The surface this binder covers is a patchwork of strands and loops, with a little helix, on a type II toxin-antitoxin system PemK/MazF family toxin. It presents aromatic side chains, charges of both signs and exposed backbone. The binder is an antibody Fv with a heavy and a light chain.

Target sequence: MEILNNNIYWCDLPKYSNTILYKRRPCIVISNDIQNKGSKTVNVIPITSNLKRTDLPCHVMIDTGHEYGMAKAEQILTINKENVKWHIKPLDRREEKEVKCALLTQIGII

Starting design: VH: QVQLQQSGPRLVRPSQTLSLTCAISGDSANSGALPRSWIRQSPSRGLEWLGRTAYVRSVSNKYAVSVESRITVNPDTSRNQFTLQLNSVTPEDTALYYCARRPPDSDAGGLFHYWGQGTLVTVSS VL: QSALTQPASVSGSPGQSITISCTGTSSDIGGAGVVHWYQQHPDKAPKVLLYEDDKRASGVSSRFSGSKSGNTASLTISGLQAEDQADYHCQSFDSDNNYVFGGGTKLTVL

Here is the predicted structure of the unmutated complex.
């Protein structure tokens, strides 16, 4: 399965704590496509249907196809490619822009 | 408490447009992001999800493949309502129509916790 | 066809246990699709009974339990009571992000 930047996939997230999102859920692949092709790992941010604090700049509203959810850019995760299970859809133009801004803000660039 | 109240005509002639409204009360200020759905029930097909609408900064809609060429679901934010329009109806669209919404604190996609009272719509000449 | 398959009817006597099946495919229940169960009494809207395969909604008796294996989910009602006489619906979502319901099961308490 091809894994692409700025695309939503069903991912099996390992449990690190009760605070970090885990279990099978939609995630956005944020790693670049050189990594996505050549590495055993990818970077993702998880999407949740628990819509708390939608006002925060690190929270981006995403249409996952089956649900309208919230990506949490503060939860940048590294996962194995084998945990990326099924493709859902690419981000649309608005979603791409907002996710990029949220990530840059979260890592302190802007 | 969140309550969903439906309204609209109960008899529609074939080839016309079925139009229903669902009014929501007891809602929170950020509830617009919670998807609002229309679901119908008939003896031959059971429960059938038709479509949803949600909005934060823009409207996001999704429709069932079976009706996507004929359906529109729109929010009416000024009245805290949302509508169903189903075009070109046939007697096969005769059903009990419900509006429904998921709870705000669930991580379970597509869970319909709040339901309207139901509107039986008959399509016949 | 993406509809989920349920038996049209089941029956049991008070105090018995019964099981209602809900069978889908690898594109829904067997894939990313979680299963929700609804109870519907005559002339009433459905009510959430179980969600996410096996979690009970608030106020639902522990007599109701759920499980999932492969493409099939099951609702089990132990200690059957007269008020359990109702229609039961399963629901999931498919790989095209449609919500799909079973055909419904009428439970008769003899």
């Amino acid at each position: 399965m091809e894994i692409l930047n700025n695309n939503i996939y069903w991912c099996d997230l390992p449990k690190y704590s009760n605070t970090i999102l885990y279990k099978r859920r939609p995630c956005i692949v944020i790693s670049n496509d050189i990594q996505n092709k050549g590495s055993k790992t990818v970077n993702v941010i998880p999407i949740t249907s628990n819509l708390k604090r939608t006002d925060l700049p690190c929270h981006v509203m995403i249409d996952t196809g089956h649900e309208y959810g919230m990506a949490k850019a503060e939860q940048i995760l590294t996962i194995n490619k084998e945990n990326v299970k099924w493709h859902i859809k690419p981000l649309d133009r608005r979603e791409e822009k907002e996710v990029k801004c949220a990530l840059l803000t979260q890592i302190g660039i802007i | 408490q969140v309550q969903l109240q439906q309204s609209g005509p109960r008899l529609v002639r074939p080839s016309q447009t079925l139009s229903l409204t669902c009014a929501i009360s007891g809602d929170s200020a950020n509830s617009g992001a919670l998807p609002r759905s229309w679901i119908r029930q008939s003896p031959s097909r059971g429960l059938e999800w038709l479509g949803r609408t949600a909005y934060v900064r823009s409207v996001s809609n999704k429709y069932a493949v079976s009706v996507e060429s004929r359906i529109t679901v729109n929010p009416d934010t000024s009245r805290n309502q949302f509508t169903l329009q189903l075009n070109s109806v046939t007697p096969e669209d005769t059903a009990l129509y419900y509006c429904a919404r998921r709870p705000p604190d669930s991580d379970a996609g597509g869970l319909f916790h709040y339901w309207g009272q139901g509107t039986l719509v008959t399509v016949s000449s | 066809q993406s509809a989920l398959t349920q038996p049209a009817s089941v029956s049991g006597s008070p105090g018995q246990s019964i099981t209602i099946s809900c069978t889908g495919t690898s594109s829904d229940i067997g894939g990313a699709g979680v299963v929700h169960w609804y109870q519907q009494h005559p002339d009433k809207a459905p009510k959430v009974l179980l969600y996410e395969d096996d979690k009970r909604a608030s106020g639902v008796s522990s007599r109701f339990s759920g499980s999932k294996s492969g493409n099939t989910a099951s609702l089990t009602i132990s200690g059957l009571q007269a008020e359990d006489q109702a229609d039961y619906h399963c629901q999931s979502f498919d790989s095209d992000n449609n919500y799909v319901f079973g055909g419904g099961t009428k439970l008769t308490v003899l």

All structures and binding outcomes here are predicted by computation, and none comes from an assay. Numbering is sequential along each chain rather than by an antibody scheme. Binder residues are marked heavy or light, and all others belong to the target. Each round mutates the working design, the best variant so far, and is judged against it.

## Round 1

What does heavy V56H do in CDR-H2?

Prediction: Predicted affinity increases, and the mutation enters the working design. Valine rests against target Met61 and Tyr68, whereas histidine keeps Met61 and trades Tyr68 for Thr54. Its polar ring may suit a spot between methionine and threonine, though heavy Arg102 also rearranges and gains a hydrogen bond to the Tyr68 backbone.

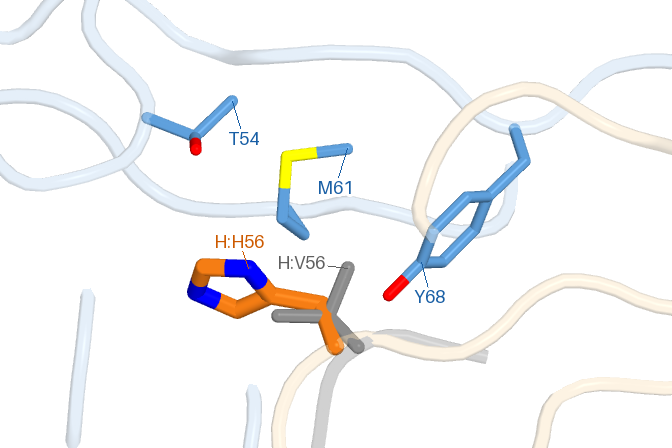
Heavy V56H, with the old side chain gray, the new one orange, and target Thr54, Met61 and Tyr68 blue. Dashes in these pictures mark polar contacts in a single prediction; only those that persist from model to model count as bonds in the text.

## Round 2

How does light G31Y in CDR-L1 fare?

Prediction: Computed affinity is essentially unchanged, so glycine stays. The glycine only grazes target Arg24 and Trp86, while tyrosine hydrogen-bonds to Trp10 and lies against Trp10 and Trp86. The contacts do not explain why this brings no benefit.

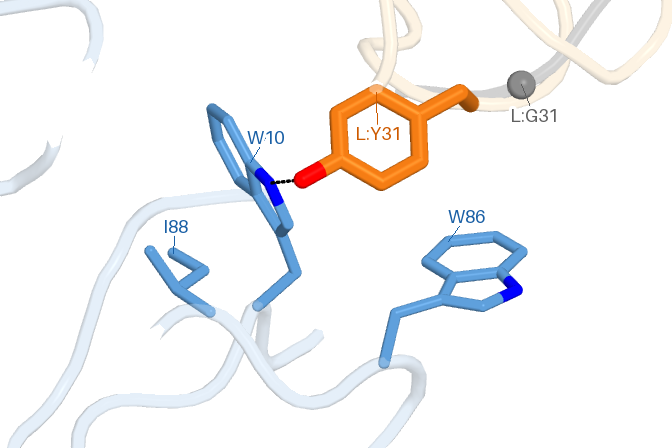
Light G31Y with target Trp10, Trp86 and Ile88.

## Round 3

What follows from pairing heavy S106Y in CDR-H3 with light E52V in CDR-L2?

Prediction: The variant is predicted to bind far more weakly and is set aside. Light Glu52 forms a salt bridge with target Lys23, but the uncharged valine finds no lasting partner. At heavy 106, a backbone hydrogen bond to Asn50 gives way to one with Ser49. Losing the charge pair is a plausible cost, as is fitting a bulky ring into the loop, but the two cannot be separated.

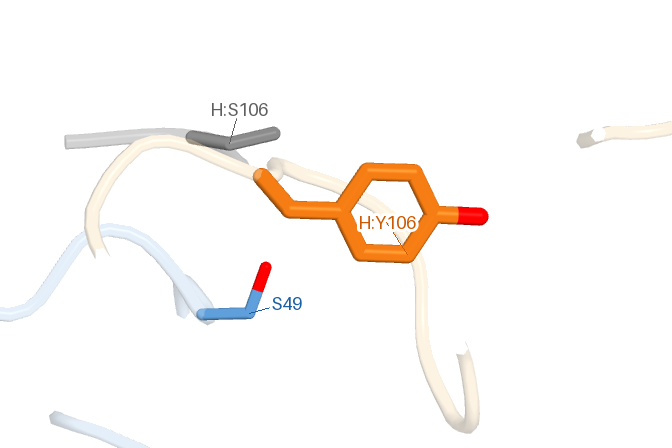
Heavy S106Y with target Ser49.

## Round 4

What is the effect of heavy H56Y in CDR-H2?

Prediction: The calculation disfavors it, and histidine remains. Tyrosine keeps target Met61 but exchanges Thr54 for Tyr68, restoring the partners valine had. Heavy Arg102 also loses its contact with Leu51. Since valine and tyrosine both trail histidine, reaching Thr54 may be useful.

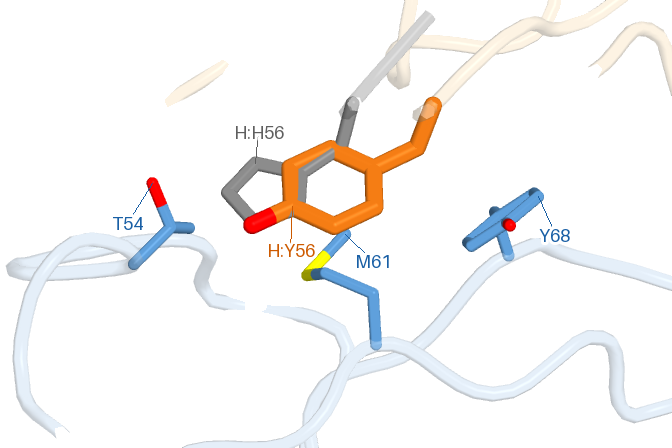
Heavy H56Y with target Thr54, Met61 and Tyr68.

## Round 5

What happens when heavy H56Y comes with heavy G109W in CDR-H3?

Prediction: The pair is predicted to stabilize the complex, and both mutations carry forward. Heavy Gly109 only brushes target Ser49 and Glu67, whereas tryptophan spreads across Pro26, Ile47, Thr48, Ser49, His66, Glu67 and Gly69. Heavy Tyr56 again meets Met61 and Tyr68, and heavy Arg52 loses its salt bridge to Asp63. Because H56Y alone is disfavored, the gain points to the tryptophan, whose broad ring probably fills space that glycine leaves empty.

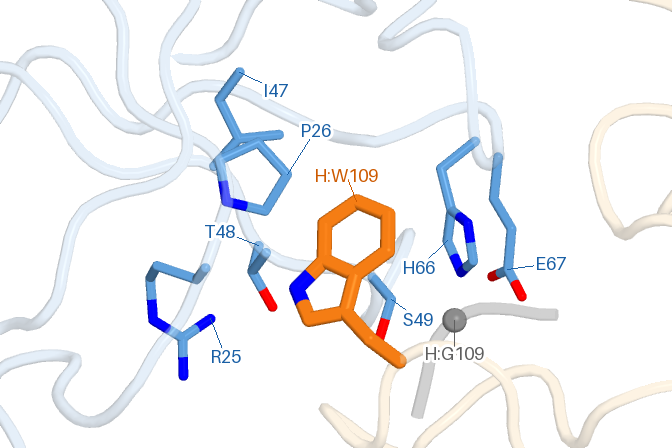
Heavy G109W with target Pro26, Ile47, Thr48, Ser49, His66 and Glu67.

## Round 6

How do light G33Y in CDR-L1 and light N97L in CDR-L3 perform together?

Prediction: The calculation has no clear preference, and neither is kept. Light 33 goes from skimming target Arg24 to leaning on Trp86. Light Asn97 hydrogen-bonds to Trp10 and touches Trp10, Gly65 and His66, while leucine keeps only His66, adding a hydrogen bond to it through its own backbone. Gains and losses may cancel.

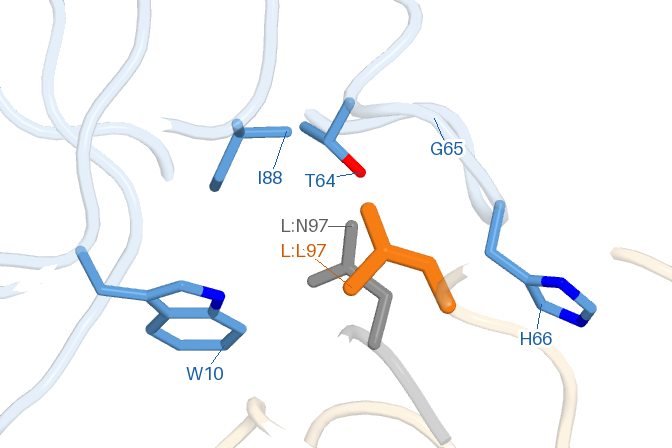
Light N97L with target Trp10, Thr64, Gly65, His66 and Ile88.

## Round 7

What does light G31Y do in the present working design?

Prediction: The variant is predicted to bind more tightly and becomes the working design. Where glycine scarcely reaches target Arg24, tyrosine rests on Trp86 and uses its backbone to hydrogen-bond with Trp10 and Arg24. The heavy chain also gains hydrogen bonds to Asn50, Leu51 and Thr54. The same mutation is neutral in round 2, so its value seems to depend on the intervening heavy-chain changes, perhaps through a shift in how the binder sits.

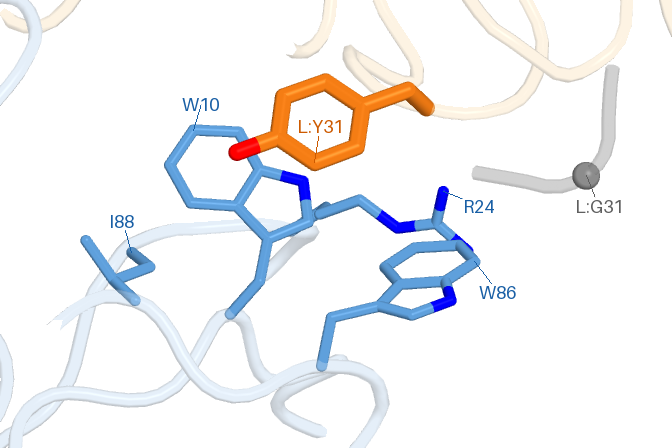
Light G31Y, with the old binder laid onto the new pose, beside target Trp10, Arg24, Trp86 and Ile88.

## Round 8

Where does light N98S in CDR-L3 leave the design?

Prediction: Modelled affinity holds about level, and asparagine stays. Neither residue makes a steady contact with the target here, which probably leaves little to gain from swapping one small polar side chain for another.

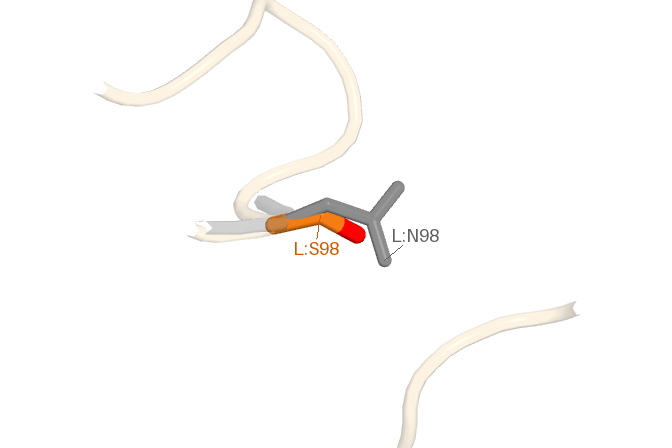
Light N98S, with no target residue close enough to be drawn.

## Round 9

How does the charge reversal light D54R in CDR-L2 turn out?

Prediction: By the model, the variant is about as likely to bind as before, and it is not adopted. Aspartate has only a glancing contact with target Lys23, and arginine has no consistent partner. Heavy Asp107 gains a salt bridge to Lys23 without evident benefit. Light 54 seems too peripheral for its charge to matter much.

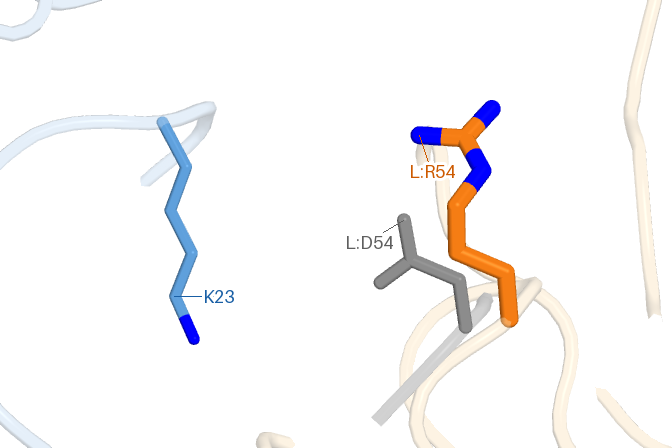
Light D54R with target Lys23.

## Round 10

What comes of heavy Y56E in CDR-H2 together with heavy G110R in CDR-H3?

Prediction: Predicted affinity decreases, so both are dropped. Glutamate retains the contacts with target Met61 and Tyr68, but puts a charge against largely nonpolar surfaces. Arginine keeps glycine's backbone hydrogen bond to Glu67, adds a salt bridge to it and touches His66. Meanwhile, light Phe93 loses His66 and light Tyr99 loses its hydrogen bond to Glu67. The arginine may be displacing useful light-chain contacts, though either mutation could be responsible.

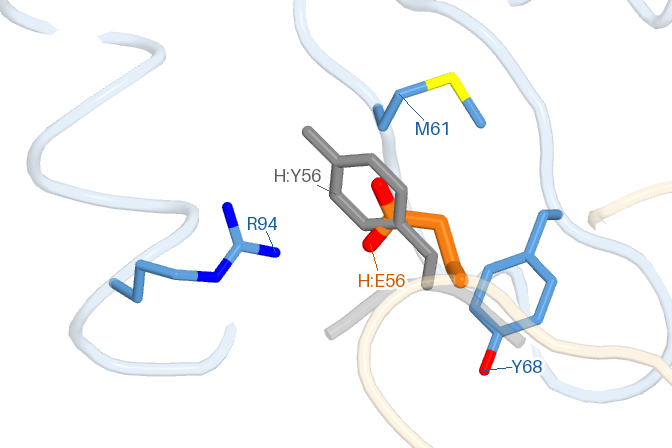
Heavy Y56E with target Met61, Tyr68 and Arg94.

## Round 11

How does the design respond to heavy W109F and heavy G110Y in CDR-H3?

Prediction: These mutations are predicted to destabilize the complex and are left behind. Phenylalanine keeps target Pro26, Ile47, Thr48 and Ser49 but loses Glu67. Tyrosine preserves the backbone hydrogen bond to Glu67 and presses against Glu67 and Trp10, while light Phe93 loses Trp10. A smaller ring at heavy 109, crowding at heavy 110, or both could account for the decline.

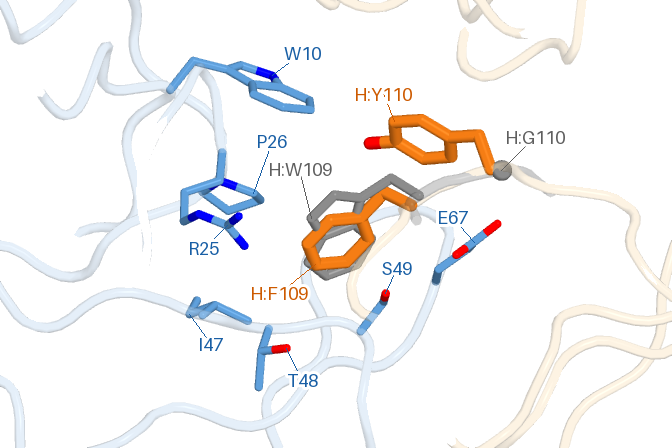
Heavy W109F and G110Y with target Trp10, Pro26, Ile47, Thr48, Ser49 and Glu67.

## Round 12

What is the result of heavy D107Y in CDR-H3?

Prediction: The variant is less likely to bind, by the model, and aspartate is retained. Aspartate forms a salt bridge with target Arg25 and hydrogen-bonds to Thr48 and the Ser49 backbone. Tyrosine instead lies against Leu21 and Asn50, with hydrogen bonds to Asn50 and, through its own backbone, Ser49. These apparently cannot replace a compact carboxylate that pairs with a positive charge while accepting hydrogen bonds.

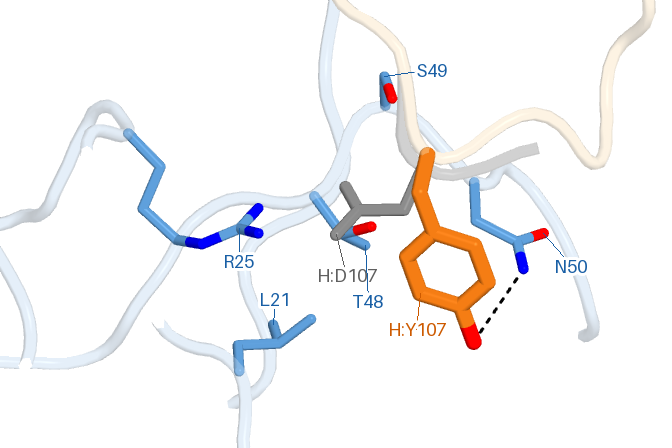
Heavy D107Y with target Leu21, Arg25, Thr48, Ser49 and Asn50.

## Round 13

What do heavy S106P and heavy W109F do together in CDR-H3?

Prediction: The combination is disfavored by the calculation, and the working design stands. Heavy Ser106 hydrogen-bonds through its backbone to target Ser49, whereas proline, which lacks an amide hydrogen, hardly meets that residue. Phenylalanine keeps all of tryptophan's partners and adds Gly69. Nearby, backbone hydrogen bonds to Asn50 and Leu51 disappear, although heavy Asp105 gains a salt bridge to Lys52. Proline may reshape the loop, or the smaller ring may fill its site less well.

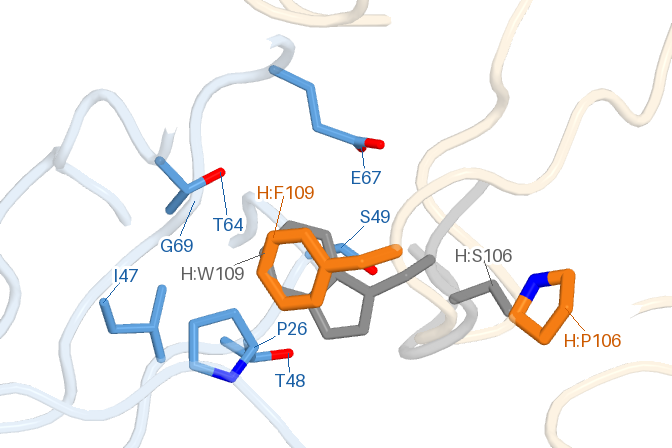
Heavy W109F and S106P with target Pro26, Ile47, Thr48, Ser49, Glu67 and Gly69.

## Round 14

How do heavy R102K in CDR-H3 and light F93L in CDR-L3 fare as a pair?

Prediction: Predicted affinity increases, and both join the working design. Lysine preserves arginine's salt bridge to target Glu67 and hydrogen bond to the Ser49 side chain, gives up the bond to the Ser49 backbone, and settles against Glu67. Leucine keeps phenylalanine's contact with His66 but releases Trp10. Heavy Trp109 also reaches Thr64. The smaller side chains may fit more comfortably, but the contacts give no clear explanation, and neither mutation can be credited alone.

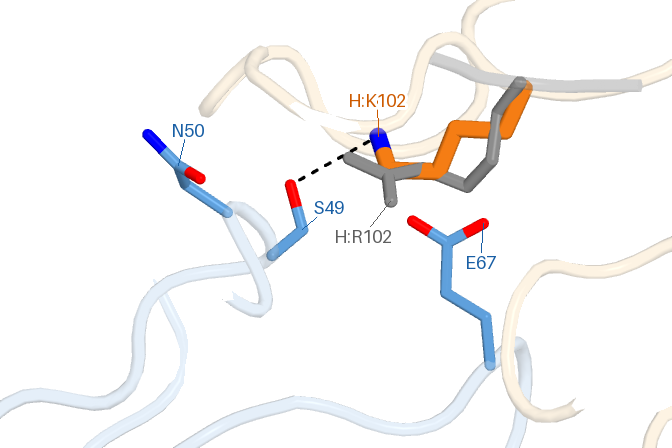
Heavy R102K with target Ser49, Asn50 and Glu67.

## Round 15

What effect does light K55Q have in CDR-L2?

Prediction: Computed affinity stays about the same, so lysine remains. Light Lys55 sits near the like charge of target Lys23, and glutamine removes that pairing without forming a steady contact. Any repulsion is probably weak, perhaps because flexible lysines can move apart.

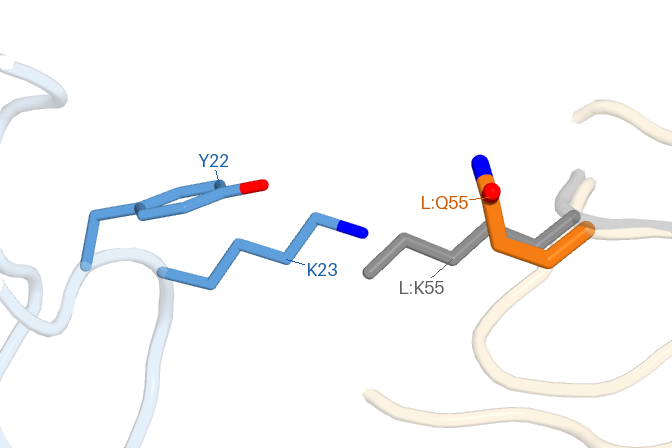
Light K55Q with target Tyr22 and Lys23.

## The resulting design

The best design overall comes from round 14 and is predicted to bind far more tightly than the start. It carries heavy V56Y, R102K and G109W, and light G31Y and F93L, and its interface is modelled with confidence.

Final design: VH: QVQLQQSGPRLVRPSQTLSLTCAISGDSANSGALPRSWIRQSPSRGLEWLGRTAYYRSVSNKYAVSVESRITVNPDTSRNQFTLQLNSVTPEDTALYYCARKPPDSDAWGLFHYWGQGTLVTVSS VL: QSALTQPASVSGSPGQSITISCTGTSSDIGYAGVVHWYQQHPDKAPKVLLYEDDKRASGVSSRFSGSKSGNTASLTISGLQAEDQADYHCQSLDSDNNYVFGGGTKLTVL

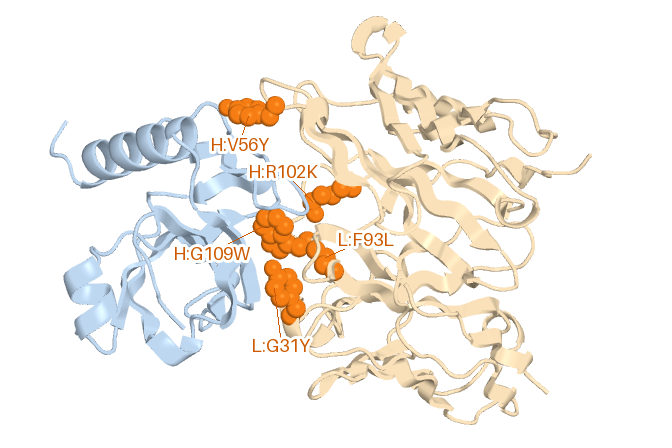
The whole final complex, with the target pale blue, the binder pale orange and side chains that differ from the start as orange spheres.

## What this target wants

The predictions favor an interface built around CDR-H3. Tryptophan at heavy 109 covers the target surface around Pro26 and Ile47 to Ser49, and aspartate at heavy 107 engages Arg25, Thr48 and Ser49. A positive side chain at heavy 102 pairs with Glu67, with lysine favored when accompanied by leucine at light 93.

Around that core, tyrosine at light 31 meets target Trp10 and Trp86, although its benefit depends on the rest of the design. Heavy 56 appears to suit an uncharged ring against Met61. Histidine outranks tyrosine there in direct comparison, but is untested alongside heavy Trp109.

The calculations discourage trading heavy Asp107 for an aromatic ring. On evidence from paired mutations only, they also favor keeping light Glu52 opposite target Lys23, and avoiding tyrosine or proline at heavy 106, phenylalanine at heavy 109, glutamate at heavy 56 and bulky replacements for heavy Gly110.